Designing a minibinder for 8-oxo-dGTP diphosphatase

The site on this enzyme mixes greasy aromatic and aliphatic groups with glutamine amides and exposed backbone. A helical binder must cover the former without stranding the latter, since a polar group shielded from water needs a new hydrogen-bond partner. All structures and binding outcomes here are computed, and none is measured.

Target sequence: MILVSAAIIRNTAGEILICQRGAGGSCAFLWEFPGGKQEAGETAADCLVRECREELGIEIDIVALIEQTSYTYPDNKIGLSFFAAQITGGVPQKSVHQEILWVRPAELLQYQFCPADTEIVGRLAQGE

Starting binder, 63 residues: QSELQKEIDALWFELVAEAMKFGEERAEEVAKKAQEYVKRGDSKEKIAYRKKEIAELKKEAAQ

This is the structural model for those sequences.
Amino acid sequence: MILVSAAIIRNTAGEILICQRGAGGSCAFLWEFPGGKQEAGETAADCLVRECREELGIEIDIVALIEQTSYTYPDNKIGLSFFAAQITGGVPQKSVHQEILWVRPAELLQYQFCPADTEIVGRLAQGE
Amino acid sequence: QSELQKEIDALWFELVAEAMKFGEERAEEVAKKAQEYVKRGDSKEKIAYRKKEIAELKKEAAQ
């Protein structure tokens, strides 16, 4: 099972940072939260700090684990951990993503997310 | 609702795969239009649109 960590990052207005995948790989053009696959020897927190730095040019602090779940794609099974996080340095920059946006939780349902994120998206949209 | 969402997701993957046969720029355009229907929140409309576009892309590919 592949371990994936994702960060639910809110700004001072309470908007959540979401990212659109590009053309390559699985889930092309679908929306997701910042994060990625945990590497050997990494904690989930190390993974998120590394991924946010690499993909968005930001420094983050992990606040709390929100949810753990799993999702089965045709080729593999993924274990997902969603963490509340806050930016401690930098401003999110688009580099590897097709697009990045700050959206209000209620507006999350206006975006097509990767299937693995459907449950957490529903919870966030309801005020979780 | 879960069954409708599963169909919506599956059609997205098929739609993008068919569009990708014509290149990344085409797939991006197709995905962007399909995303506009997500903002409407109507599951049946999303399904109908994606099915129509998939059929049109398959017809174009067969020519």
């Amino acid at each position: 099972m592949i371990l994936v960590s994702a960060a639910i990052i809110r700004n001072t207005a309470g908007e959540i940072l979401i990212c659109q995948r590009g053309a390559g790989g699985s889930c092309a053009f679908l929306w997701e939260f910042p994060g990625g696959k945990q590497e050997a020897g990494e904690t989930a927190a190390d993974c998120l700090v590394r991924e946010c730095r690499e993909e968005l040019g930001i420094e983050i602090d992990i606040v709390a684990l929100i949810e753990q779940t799993s999702y089965t794609y045709p080729d593999n099974k993924i274990g997902l951990s969603f963490f509340a996080a806050q930016i401690t340095g930098g401003v999110p920059q688009k580099s590897v993503h097709q697009e990045i946006l700050w959206v209000r939780p209620a507006e999350l349902l206006q975006y097509q997310f990767c299937p693995a994120d459907t449950e957490i998206v529903g919870r966030l949209a309801q005020g979780e | 609702q879960s069954e409708l969402q599963k169909e919506i997701d599956a059609l997205w993957f098929e739609l993008v795969a068919e569009a990708m046969k014509f290149g990344e720029e085409r797939a991006e355009e197709v995905a962007k239009k399909a995303q506009e229907y997500v903002k409407r929140g109507d599951s049946k409309e999303k399904i109908a649109y994606r099915k129509k576009e998939i059929a049109e892309l398959k017809k174009e590919a067969a020519q």

At the start, binder Trp12 lies against target Phe29, Leu30 and Gln112, and the second helix reaches from target Ala23 to Gln110. Each trial alters the baseline, the best design so far, and its replacements are dropped unless they improve on it. Residues belong to the binder unless labelled as the target's.

Trial 1. What do Ala31Pro, Lys39Pro and Arg50Glu do?

Prediction: binding is greatly reduced. Ala31 rested on target Phe29, Lys39 on target Gln110, and Arg50 hydrogen-bonded to target Gln112. No reliable complex emerges. Proline lacks the backbone NH that helices use, so two in the second helix may distort it.

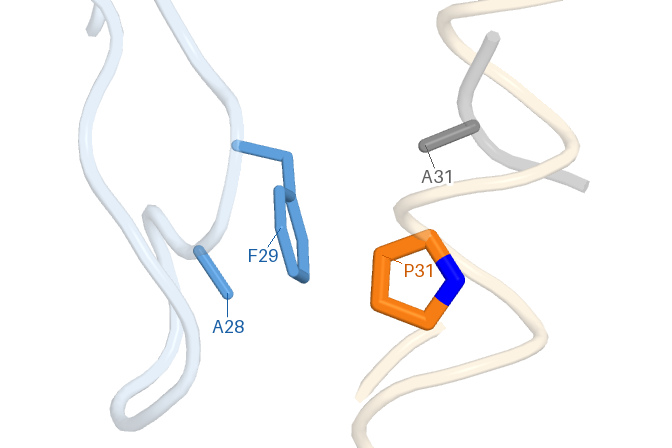
Ala31Pro beside target Ala28 and Phe29, with the old side chain gray, the new one orange and target residues blue. These views use one predicted model apiece and draw its polar contacts as dashes; the discussion ignores those that don't recur across predictions.

Trial 2. How does the design fare with Glu28Asp and Val38Ala?

Prediction: affinity is much lower. The shorter Asp28 keeps its contact with target Phe29 and its hydrogen bond to target Gln98. Val38 covered target Gln110 and Tyr111, whereas alanine only grazes Gln110. That lost cover may matter in this setting.

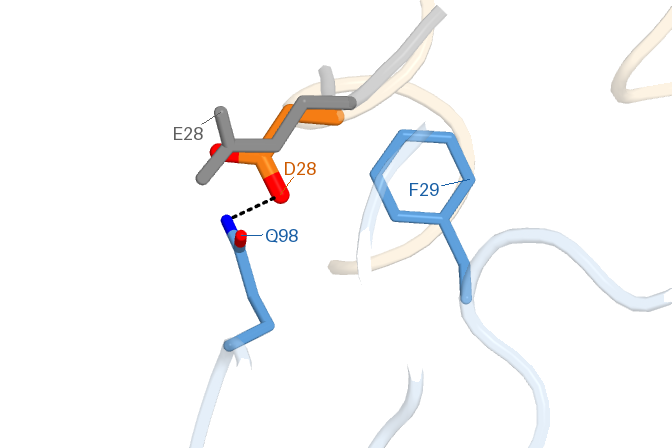
Glu28Asp with target Phe29 and Gln98.

Trial 3. What follows from Phe13Trp and Gln35Tyr?

Prediction: binding falls sharply. Phe13 sat against target Cys27, Leu30 and Pro115, while Gln35 hydrogen-bonded to the backbone of target Gln110 and Gln112. The variant has no dependable placement. Larger rings could crowd the site, and tyrosine cannot copy an amide's bonding.

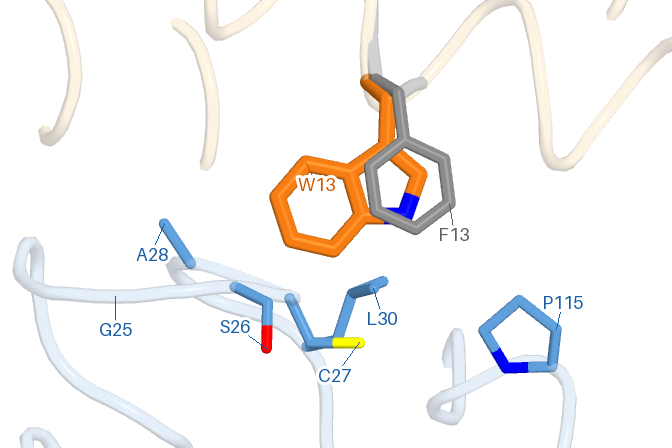
Phe13Trp overlaid on the baseline complex, near target Cys27, Leu30 and Pro115.

Trial 4. What is the effect of Glu24Ile, Glu28Gln and Lys39Asp?

Prediction: affinity is far lower. Ile24 still meets target Ala23, and Gln28 still bonds to target Gln98. Short Asp39, however, hardly reaches target Gln110, and Val38 leaves target Gln110 and Tyr111. A new contact between Met20 and target Phe29 apparently does not compensate.

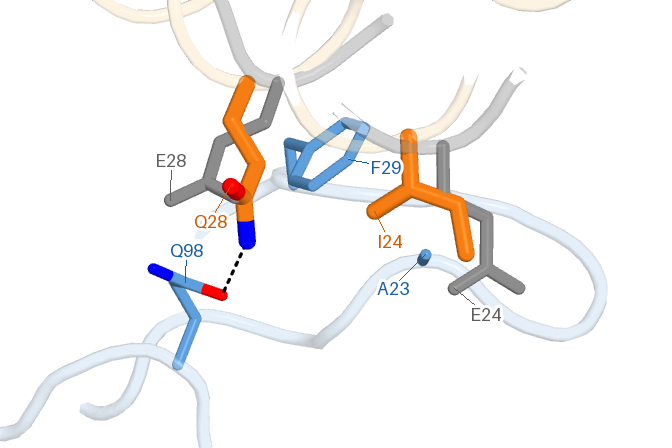
Glu28Gln and Glu24Ile with target Ala23, Phe29 and Gln98.

Trial 5. What happens with Phe22Leu, Glu45Ala and Ala55Glu?

Prediction: binding is improved, and this becomes the baseline. None of these positions, in the first and third helices, steadily touches the target before or after, and Gln35 even loses its bond to the backbone of target Gln110. The contacts do not explain the gain.

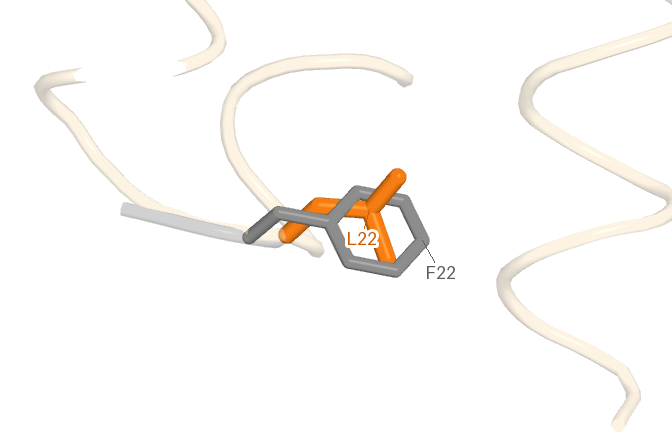
Phe22Leu, with no target residue near enough to draw.

Trial 6. How do Ile8Tyr, Asp9Thr and Ala27Met compare?

Prediction: binding is strongly reduced. Ile8 brushed target Gln112, Asp9 hydrogen-bonded to it, and Ala27 sat against target Phe29. The model finds no convincing arrangement. Added bulk at 8 or 27, or a disrupted bond at 9, could be responsible.

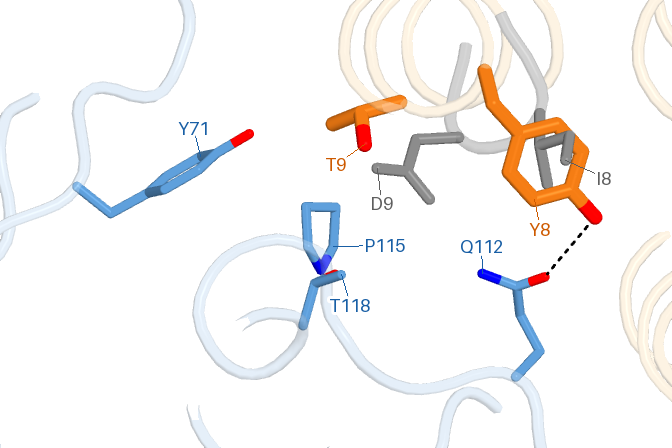
Asp9Thr and Ile8Tyr with target Tyr71, Gln112, Pro115 and Thr118.

Trial 7. What comes of Asp9His with Val38Ala?

Prediction: affinity is lower. His9 keeps aspartate's bond to target Gln112 and contact with target Pro115, adding a bond to the backbone of target Phe113. Ala38 gives up most of valine's contact with target residues 110 to 112, which may outweigh that addition here.

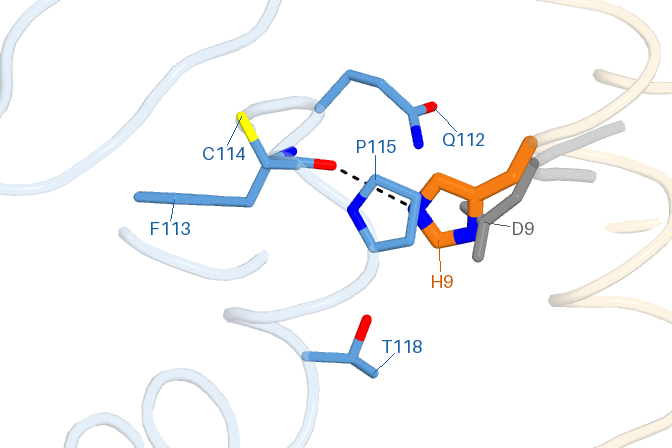
Asp9His with target Gln112, Phe113 and Pro115.

Trial 8. What do Asp9Lys, Glu28Arg and Arg50Ile bring?

Prediction: a large reduction in binding. Asp9 and Arg50 bonded to target Gln112, and Glu28 to target Gln98. No trustworthy complex remains. Two hydrogen-bond acceptors become long, positive donors, and isoleucine has no polar group, so all three links may be disturbed.

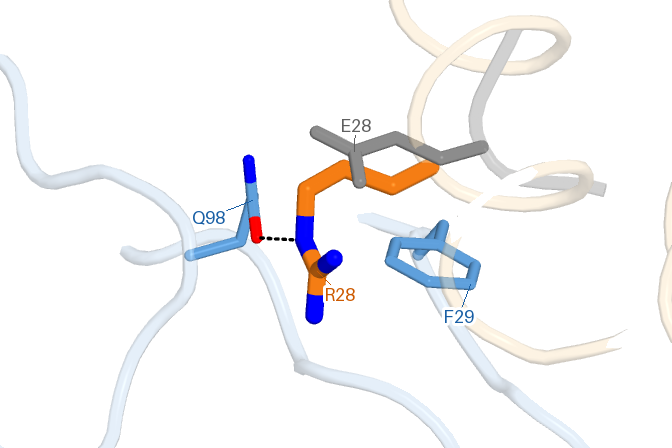
Glu28Arg with target Phe29 and Gln98.

Trial 9. Where do Phe13Ile, Val38Leu and Lys39Gln lead?

Prediction: to much lower affinity. Phe13 lay on target Cys27, Leu30 and Pro115, Val38 on target residues 110 to 112, and Lys39 on target Gln110. Reshaping both patches leaves the binding position uncertain, so no single replacement can be blamed.

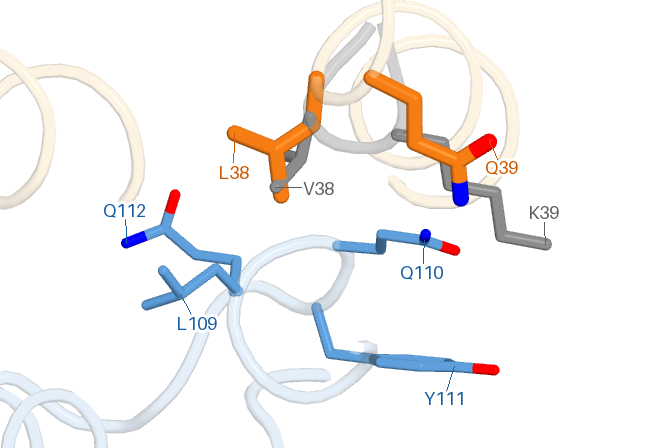
Val38Leu and Lys39Gln with target Leu109 through Gln112.

Trial 10. What results from Gln1Ala, Asp9His and Glu24Phe?

Prediction: binding is heavily reduced. Position 1 loses its light touch on target Thr118, and Phe24 adds target Phe29 to its contact with target Ala23. His9 makes no bond to target Gln112, Trp12 loses that residue too, and Phe13 trades target Cys27 and Leu30 for Ser26. The first helix seems to have shifted.

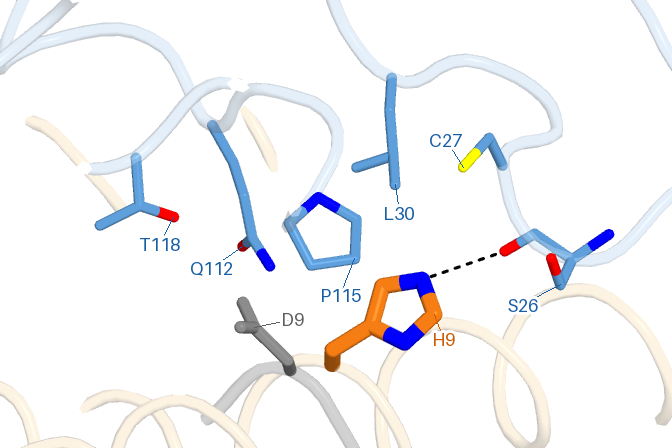
Asp9His with target Gln112, Pro115 and Thr118.

Trial 11. How does the pair Gln5Tyr and Arg50Thr perform?

Prediction: affinity drops steeply. Gln5 rested on target Thr118 and Arg50 bonded to target Gln112. With a rigid ring at 5 and a much shorter side chain at 50, the complex is poorly defined, and the cause is unresolved.

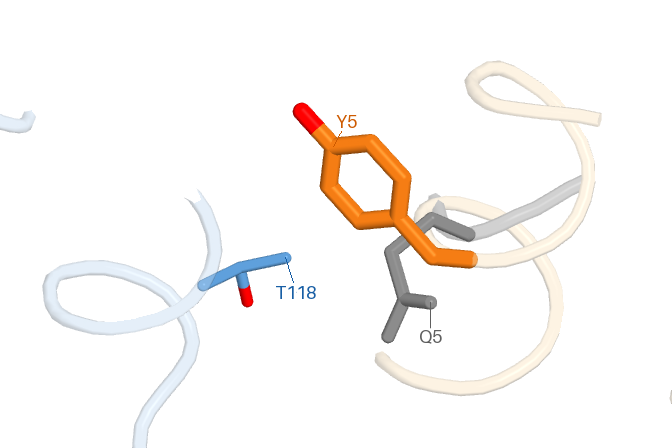
Gln5Tyr overlaid on the baseline complex, beside target Thr118.

Trial 12. What changes with Ile8Phe and Ala27Pro?

Prediction: binding is greatly reduced. Ile8 skimmed target Gln112 and Ala27 touched target Phe29, but the variant finds no credible fit. Proline may bend the second helix, or a ring may be too bulky at 8.

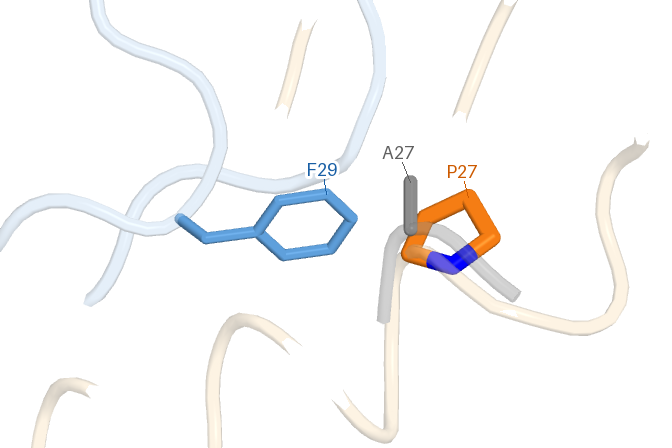
Ala27Pro overlaid on the baseline complex, beside target Phe29.

Trial 13. What about Glu28Lys and Val38Ile?

Prediction: affinity is far lower. Lys28 still lies along target Phe29 and Gln98 but loses the hydrogen bond to Gln98. Ile38 keeps target Gln110 and Gln112 while losing Tyr111. Either loss could contribute.

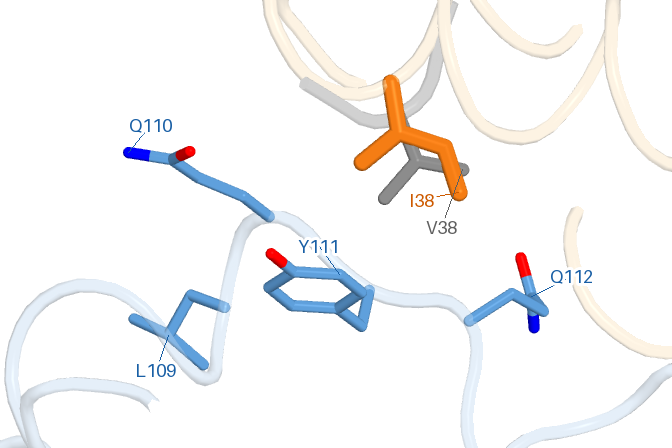
Val38Ile with target Leu109 through Gln112.

Trial 14. What do Asp9His and Lys46Gln do together?

Prediction: affinity is higher, and both enter the baseline. His9 retains target Gln112 and Pro115 and adds a bond to the backbone of target Phe113. Gln46 just reaches target Gln112, where lysine had no steady contact. Histidine's ring can both donate and accept hydrogen bonds, which may suit this loop, although its effect is not isolated.

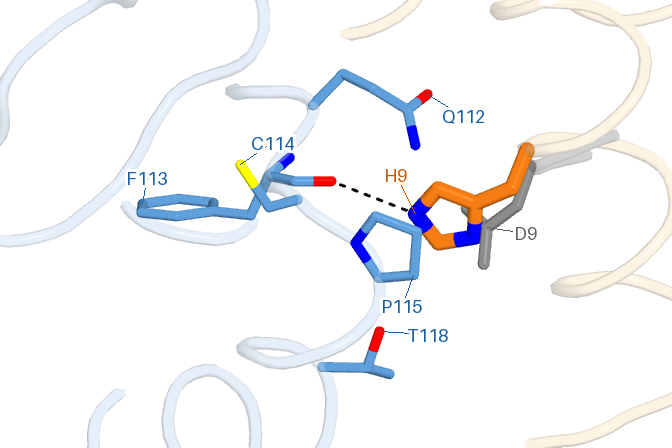
Asp9His with target Gln112 through Pro115.

Trial 15. What is the result of Phe13Pro and Val38Ala?

Prediction: binding is sharply reduced. Pro13 gives up target Cys27, Leu30 and Pro115 for a faint touch on Ser26, and Ala38 only skims target Gln110. His9 leans on target Gln112 but loses its bond to target Phe113. Two patches shrink with apparently little in return.

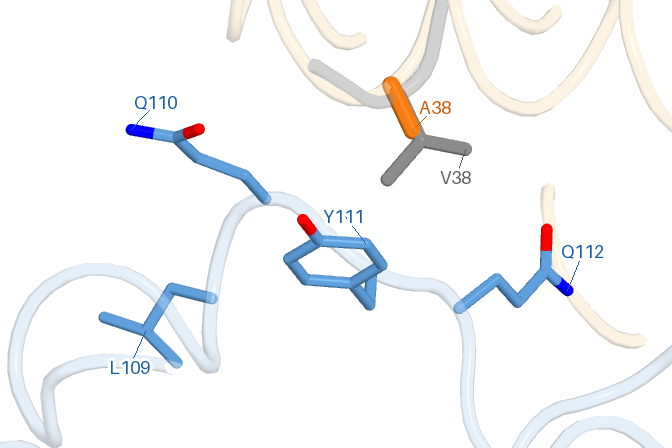
Val38Ala with target Leu109 through Gln112.

Trial 16. How do Val38Leu and Gln46Glu fare?

Prediction: affinity is much lower. Leu38 meets target residues 110 to 112 as valine did, and Glu46 grazes target Gln112 as glutamine did. These matching contacts leave the drop unexplained.

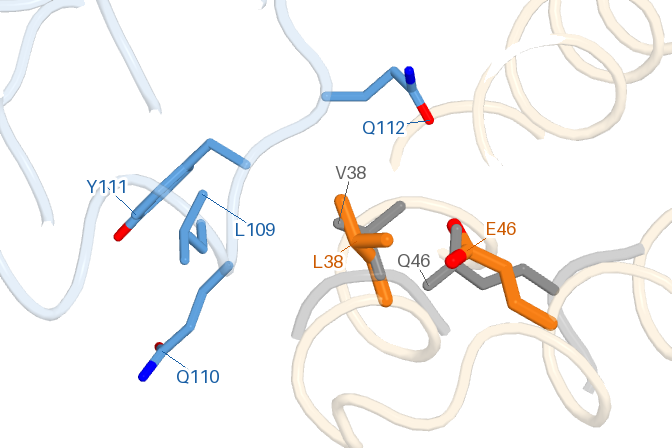
Val38Leu and Gln46Glu with target Leu109 through Gln112.

Trial 17. What follows from Phe13Pro, Lys33Val and Val38Ala?

Prediction: binding declines greatly. Position 33 stays off the target, Pro13 exchanges phenylalanine's contacts for target Ser26, and Ala38 only brushes target Gln110 and Gln112. His9 loses both hydrogen bonds and Trp12 leaves target Phe29, suggesting a loosened first helix.

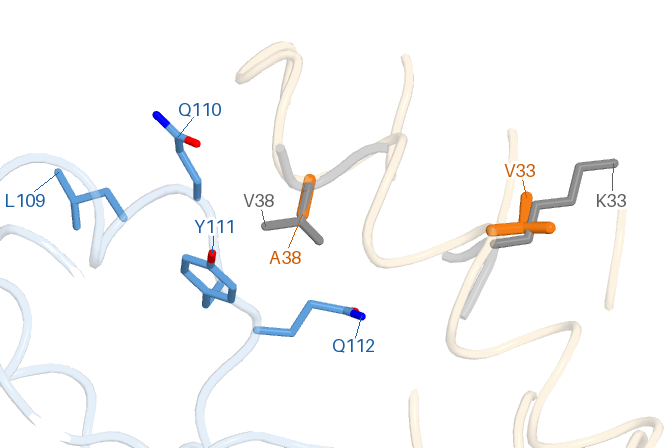
Val38Ala and Lys33Val with target Leu109 through Gln112.

Trial 18. What is the effect of Gln1Leu and Ile8Val?

Prediction: binding is reduced. Leu1 settles on target Thr118 but loses glutamine's faint contacts with target Tyr71 and Pro115. Val8, like isoleucine, scarcely meets target Gln112. Such small differences offer no clear explanation.

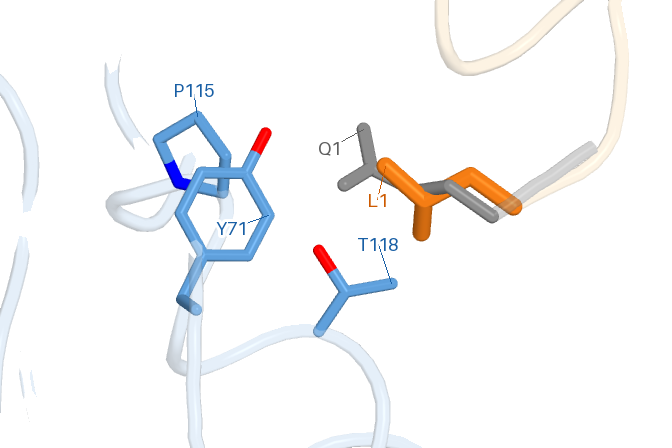
Gln1Leu with target Tyr71, Pro115 and Thr118.

Trial 19. What happens with Phe13Pro, Val38Ala and Arg50Met?

Prediction: binding is improved, and all three are kept. Pro13 rests on target Ser26, Ala38 lightly touches target residues 109 to 112, and Met50 gives up arginine's bond to target Gln112. That residue gains a bond from Gln5 and contact with Ile8. Val16 moves to target Ala28, and neither it nor Ala27 now touches target Phe29. Only Arg50Met separates this variant from trial 15, so it makes the difference in this background. Removing arginine may let the smaller side chains reseat the binder around target Gln112.

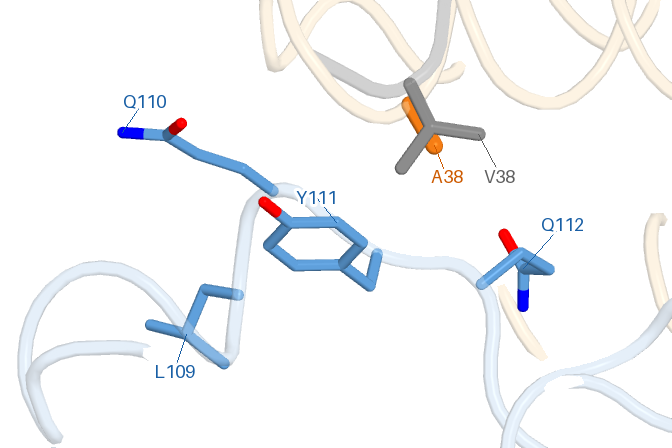
Val38Ala with target Leu109 through Gln112.

That variant is the best overall, with a confidently modelled interface and predicted binding far better than at the start. It carries Asp9His, Phe13Pro, Phe22Leu, Val38Ala, Glu45Ala, Lys46Gln, Arg50Met and Ala55Glu.

Final sequence: QSELQKEIHALWPELVAEAMKLGEERAEEVAKKAQEYAKRGDSKAQIAYMKKEIEELKKEAAQ

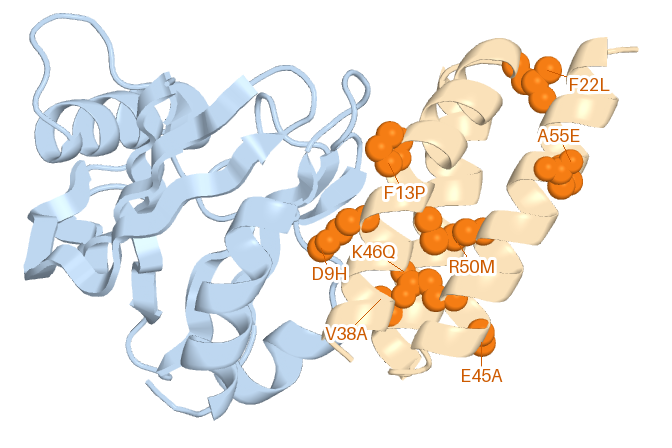
The final complex, with the target pale blue, the binder pale orange and side chains that differ from the start as orange spheres.

The predictions favor surrounding target Gln112 with polar partners: Gln5, His9 and Gln46 bond to it, Gln35 bonds to its backbone, and His9 also reaches the backbone of target Phe113. Trp12 supplies a broad aromatic surface for target Phe29 and Leu30, though it is never varied. Small Ala31 and acidic Glu28 also meet target Phe29, with Glu28 bonding to target Gln98, while Lys39 holds target Gln110.

Small side chains at 13 and 38 are favored only together with Met50. Within the combinations tried, the predictions disfavor prolines in the second helix, rings at 5, 8 or 35, positive charge at 9 or 28, and anything larger than valine at 38.